The binder, an antibody Fv, covers a surface of loops, strand residues and a little helix on a beta-galactosidase C-terminal domain-containing protein from Planctomycetota. All structures here are computed, and every verdict on binding comes from a prediction, not a measurement.

Target: MIEEGTWAWLEIGESDLFAGPLPESVACSAFANRELYLVLANYGQAPASVETSGKYVPVAEPSAAGATRWDLEARSLRILRRCDV

Starting design: VH: EVQLQESGPSLVKPSQTLSLTCSVTGDSITKISNNWIRKFPGNKLEYMGYILVVGYTEYNPSLKSRISITRDTSKNQYYLQLNSVTTEDTATYYCARGRRVYGLQYWGQGTTLTVSS VL: DVLMTQTPLSLPVSLGDQASISCRSSQSLLYSNGNNYLEWYLQKPGQSPKLLIYKASNRASGVPDRFSGSGSGTDFTLKISRVEAEDLGVYYCFQNYDTPYTFGAGTKLELK

Predicted complex (target, then binder):
Amino acid sequence: MIEEGTWAWLEIGESDLFAGPLPESVACSAFANRELYLVLANYGQAPASVETSGKYVPVAEPSAAGATRWDLEARSLRILRRCDV
Amino acid sequence: EVQLQESGPSLVKPSQTLSLTCSVTGDSITKISNNWIRKFPGNKLEYMGYILVVGYTEYNPSLKSRISITRDTSKNQYYLQLNSVTTEDTATYYCARGRRVYGLQYWGQGTTLTVSS
Amino acid sequence: DVLMTQTPLSLPVSLGDQASISCRSSQSLLYSNGNNYLEWYLQKPGQSPKLLIYKASNRASGVPDRFSGSGSGTDFTLKISRVEAEDLGVYYCFQNYDTPYTFGAGTKLELK
């Protein structure tokens, strides 16, 4: 799941999907159909934070309030879905 | 140096479809948002929508289902299609690019579209 | 939608004056990362809009230091310390905090 091509990960991490550069320990994969999903993986030994350009909800918590800040524990992964507008 | 240039017709009849092209040189369209903005007579600006790296699009709800933004990464071009135009779609159309946190740094020259019988 | 209200809509000045343009948003533009997603653009007649300020207070490359942006949350100001002839045109604030992104109605800076 996180093992997308290196080139695709670099392009996604520099895109407008994020409010700023991703932490070096964080990789992202994005999947788009009628909805947009982000997979954020923290490879690092320390927590990292990611800020998305728009609001998302965790796929595991679809009724959660949309958020733009995502804290990732060390060696953890989150899957997010873009909130409908 | 990054350059954007709009191309397409200058006159379209009501009920027809507007199709515009933004040609981008000096940077890849796959990294950042590719945007369309228009300016109405009277100087009102309207953000129309964008297309992102994975082909994800978001559109201004005011354009409902009339708008489509697409791209061709091999030509480094992106496109605007606006269906069922009326005289209220008369405007100057701009393509624009930039990273969200740094603003829209690059704009095309604009292309003026008149919708008239 | 986030409504952007600019005041004044017309601002007559003499060259050398200080000018101040206000922009108010209907909701906060401040993200938890500390950034305000508010931009200022200038459009001169016959030209495309040109970015002046991003993140409320940062000048874009090549923009003279007589331009400054300030404010946070819902209230933002663009100031020009000494207006020059090349500064005349229509100024727009723009929010890229949430879609659809929206412009203010514009402020025409013009000679008295």

Numbering is sequential along each chain, not by an antibody scheme. At the start, heavy-chain K31 and E58 form salt bridges with target E14 and R82, while heavy-chain S33 and R100 hydrogen bond to target D16. Light-chain Y31 and N33 meet target E51. Each mutant is built on the reference, the best design so far.

The first mutant takes heavy-chain T to E at position 30 and Y to R at position 56. Of the two designs, the better predicted binder is the reference. Heavy-chain T30 only grazes target E11, while Y56 rests against target L36. Charge may suit that leucine poorly, but the mutant cannot be placed reliably, so its contacts are unknown.

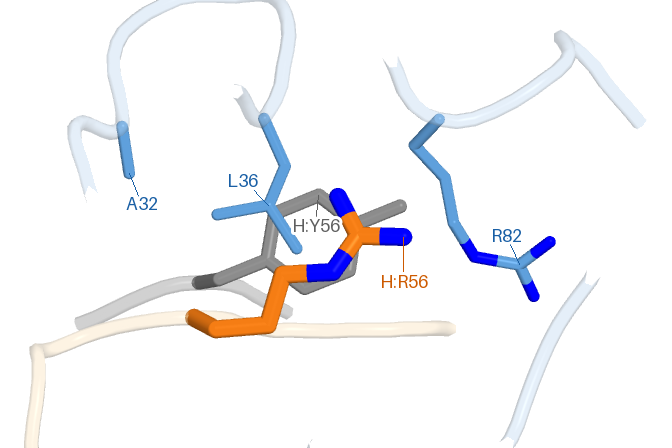
Heavy-chain Y to R at position 56, overlaid on the reference pose near target A32, L36 and R82, with the old side chain gray, the new orange and target residues blue. Only one of the repeated predictions is pictured each time, with dashes for its possible hydrogen bonds; a bond that most other predictions lack is treated as absent in the text.

With heavy-chain Y to H at position 50 and V to E at position 101, modelled binding rises sharply. Neither residue at 50 holds a steady contact, and both at 101 lie against target A19. The pose shifts, however: light-chain Y31 gains a hydrogen bond to the target T52 backbone, light-chain D98 pairs with target K55, and light-chain T99 meets target V85. The benefit may come from this repositioning. Both mutations enter the reference.

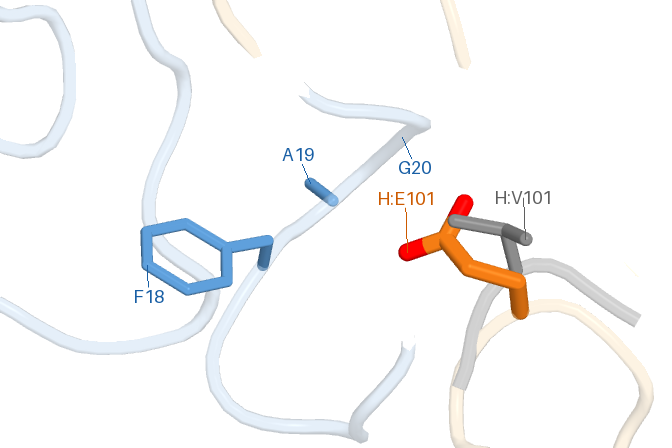
Heavy-chain V to E at position 101, with target F18, A19 and G20.

Given light-chain S to T at position 32 and Y to I at position 37, the complex is expected to be less stable. Threonine keeps the hydrogen bond to target E51, but isoleucine gives up a faint contact with target A19. Light-chain Y31 also loses its bond to target T52, suggesting that its neighbours help position it.

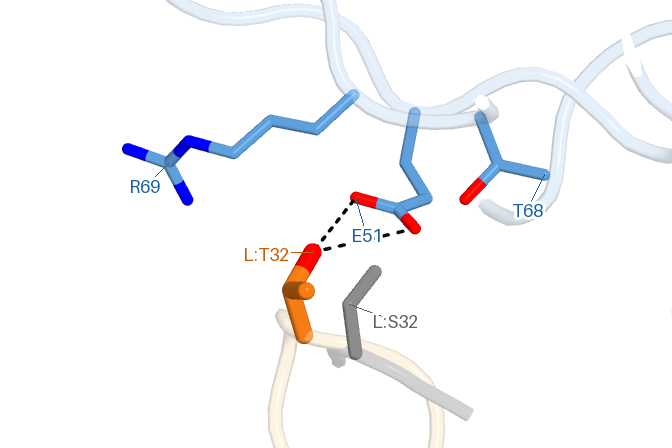
Light-chain S to T at position 32, with target E51, T68 and R69.

Heavy-chain V to L at position 53 with light-chain Y to W at position 31 hurts predicted binding badly. Leucine adds contact with target L17. Tryptophan still lies against target T68 but loses tyrosine's hydrogen bonds to the target T52 and S53 backbone, and light-chain D98 parts from target K55. The larger ring may fit this loop poorly.

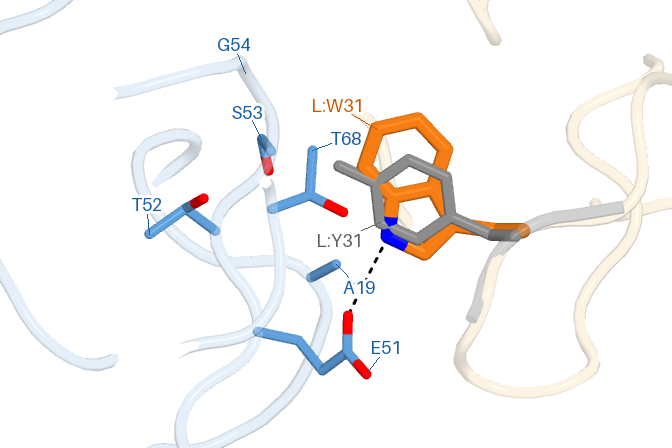
Light-chain Y to W at position 31, with target A19, E51, T52, S53, G54 and T68.

Between the reference and a mutant with light-chain Y to Q at position 31 and D to Y at position 98, the prediction favors the reference. Glutamine holds none of tyrosine's contacts, and the new Y98 cannot form a salt bridge with target K55. The pose also shifts, bringing heavy-chain E58 near target D84, where like charges may repel.

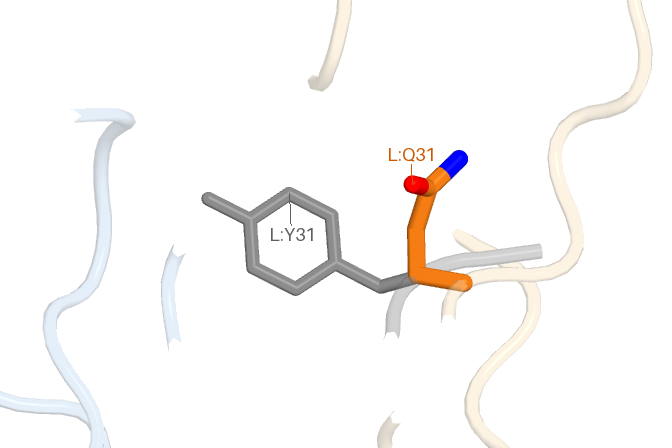
Light-chain Y to Q at position 31, with the reference overlaid on the new pose and no target residue close enough to draw.

With heavy-chain L to F at position 52 and light-chain T to Y at position 99, modelled binding holds about steady. Phenylalanine firms up a marginal contact with target L17, and tyrosine stays against target V85. Loss of the salt bridge to target K55 may offset any gain. The reference stands.

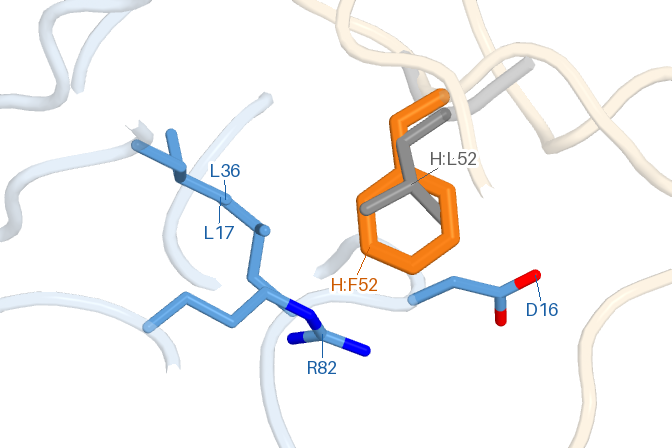
Heavy-chain L to F at position 52, with target D16, L17, L36 and R82.

Given heavy-chain T to Y at position 30 and light-chain Y to N at position 31, the complex is predicted to be about as stable as before. The new tyrosine finds no lasting partner. Asparagine trades the bonds to target T52 and S53 for one to target T68, and in a shifted pose heavy-chain K31 gains a backbone bond to target D16. These exchanges may balance, and neither mutation is kept.

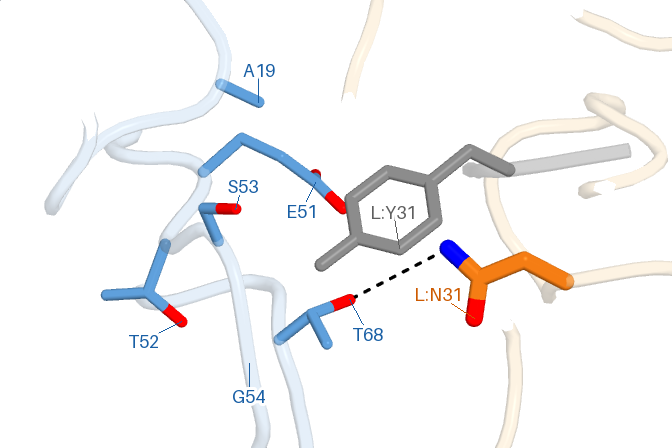
Light-chain Y to N at position 31, with target A19, E51, T52, S53, G54 and T68.

Heavy-chain L to R at position 52 with light-chain Y to T at position 37 neither helps nor hurts computed binding. Arginine adds a hydrogen bond to the target D16 backbone but approaches the like charge of target R82. Threonine loses the faint touch on target A19, and light-chain contacts with target K55 and V85 lapse. The trade appears even, and the reference stays.

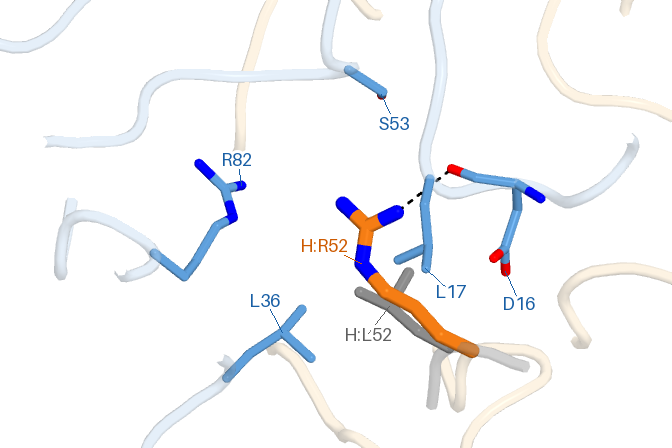
Heavy-chain L to R at position 52, with target D16, L17, L36, S53 and R82.

The next mutant takes heavy-chain Y to G at position 56 and light-chain S to F at position 32. The better predicted binder is the reference, by far. Glycine removes a ring spanning target E35, L36 and R82, and phenylalanine removes the hydroxyl available to target E51. Either could matter, but there is no trustworthy pose to inspect.

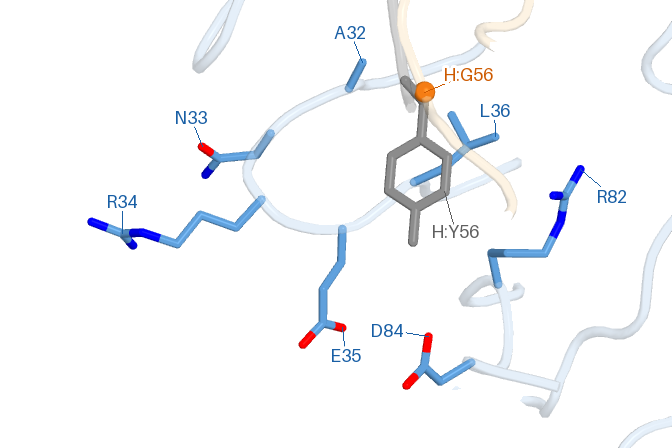
Heavy-chain Y to G at position 56, with target residues including E35, L36 and R82.

With heavy-chain R to Q at position 100 and light-chain T to F at position 99, modelled binding rises. Glutamine exchanges a backbone hydrogen bond to target D16 for a bond to target S53, while heavy-chain L52 and V53 close in on D16. Phenylalanine replaces threonine against target V85, plausibly a better nonpolar match. Both mutations are carried forward.

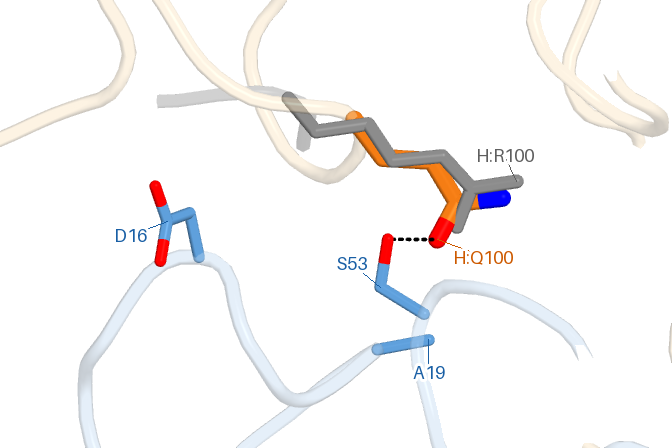
Heavy-chain R to Q at position 100, with target D16, A19 and S53.

Given heavy-chain L to I at position 52 and Y to H at position 56, the complex is expected to be far less stable. Isoleucine loses leucine's contact with target D16, and heavy-chain V53 loses its backbone bond there. Histidine retains target L36 but not E35 or R82, perhaps because its ring is too small.

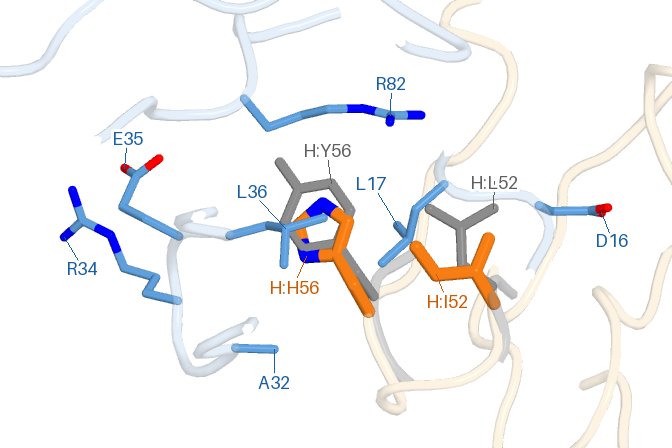
Heavy-chain L to I at position 52 and Y to H at position 56, with target residues including D16, L17, E35, L36 and R82.

Heavy-chain I to V at position 32 with V to Y at position 53 helps predicted binding. Position 32 only brushes target D16 either way. Tyrosine keeps the backbone bond to D16 and reaches target I12 on the helix, probably covering nonpolar surface beyond valine's reach. Heavy-chain K31 also gains contacts with target S15 and D16. This mutant becomes the reference.

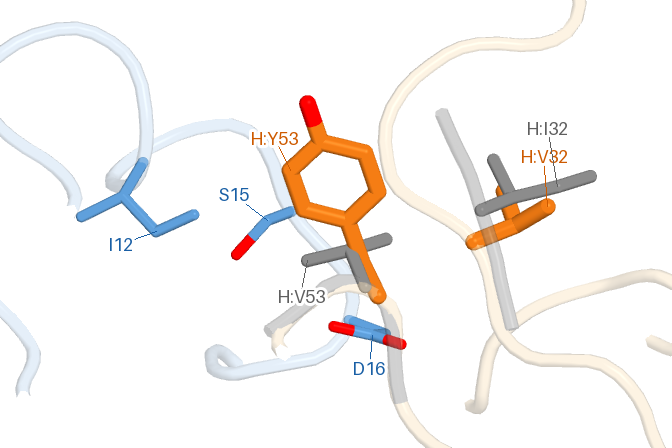
Heavy-chain I to V at position 32 and V to Y at position 53, with target I12, S15 and D16.

Between the reference and a mutant with heavy-chain Y to K at position 53 and G to P at position 55, the prediction strongly favors the reference. Lysine keeps the bond to target D16 but loses target I12, and heavy-chain K31 and R99 lose bonds to the target backbone. Proline only skims target A32 and may distort the binder's loop.

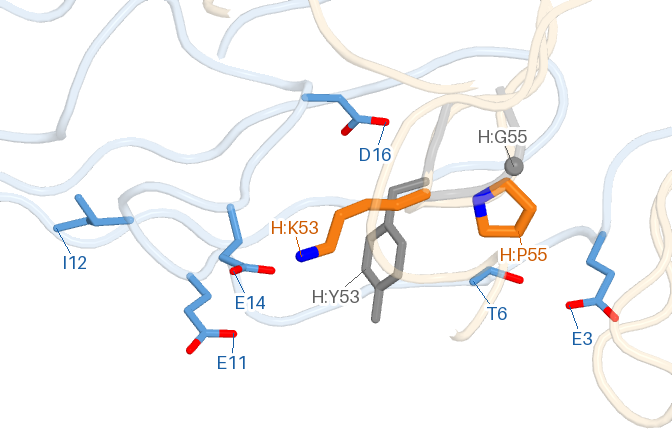
Heavy-chain Y to K at position 53 and G to P at position 55, with target residues including E11, I12, E14 and D16.

With heavy-chain Q to R at position 100 and light-chain F to T at position 99, modelled binding drops steeply. Threonine still meets target V85. Arginine recovers its backbone bond to target D16 but lacks the bond to target S53, and heavy-chain K31 and S33 lose their backbone bonds to D16. This reversal supports the earlier pair without separating its members.

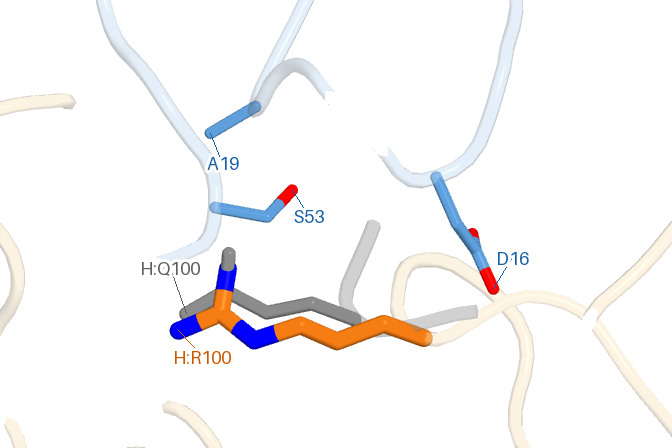
Heavy-chain Q to R at position 100, with target D16, A19 and S53.

Given heavy-chain K to R at position 31 and Y to I at position 56, the complex is predicted to be less stable. Arginine preserves the charge yet loses the salt bridge with target E11. Isoleucine reaches target L36 but not E35 or R82. Either loss could explain the decline.

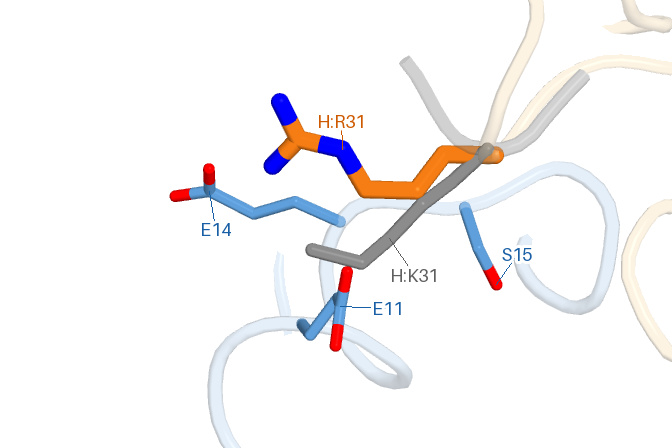
Heavy-chain K to R at position 31, with target E11, E14 and S15.

The best design overall is the standing reference, carrying heavy-chain V32, H50, Y53, Q100 and E101 and light-chain F99. It is predicted to bind far better than the start, with a confidently modelled interface.

Final design: VH: EVQLQESGPSLVKPSQTLSLTCSVTGDSITKVSNNWIRKFPGNKLEYMGHILYVGYTEYNPSLKSRISITRDTSKNQYYLQLNSVTTEDTATYYCARGRQEYGLQYWGQGTTLTVSS VL: DVLMTQTPLSLPVSLGDQASISCRSSQSLLYSNGNNYLEWYLQKPGQSPKLLIYKASNRASGVPDRFSGSGSGTDFTLKISRVEAEDLGVYYCFQNYDFPYTFGAGTKLELK

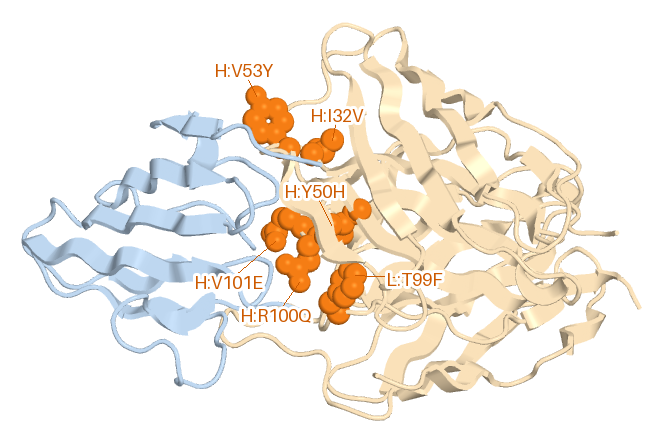
The whole final complex, with the target pale blue, the binder pale orange and side chains that differ from the start as orange spheres.

Because mutations come in pairs, preferences at single positions remain inferences. The predictions favor a binder that surrounds target D16 with backbone hydrogen bonds from heavy-chain positions 31, 33 and 53. They favor heavy-chain tyrosines at 53, reaching target I12, and at 56, spanning target E35, L36 and R82. Polar heavy-chain Q100 and E101 bond to target S53 and the G20 backbone, while heavy-chain K31 and E58 complement the charges of target E11 and R82.

On the light chain, the predictions favor F99 against target V85, a small hydroxyl at 32 for target E51, and D98 opposite target K55, although that salt bridge is sometimes lost without net cost. Light-chain position 31 suits tyrosine and appears to tolerate asparagine, whereas mutants with tryptophan or glutamine fare worse. The predictions also argue against combining heavy-chain K53 with P55 and, most consistently, against replacing heavy-chain Y56.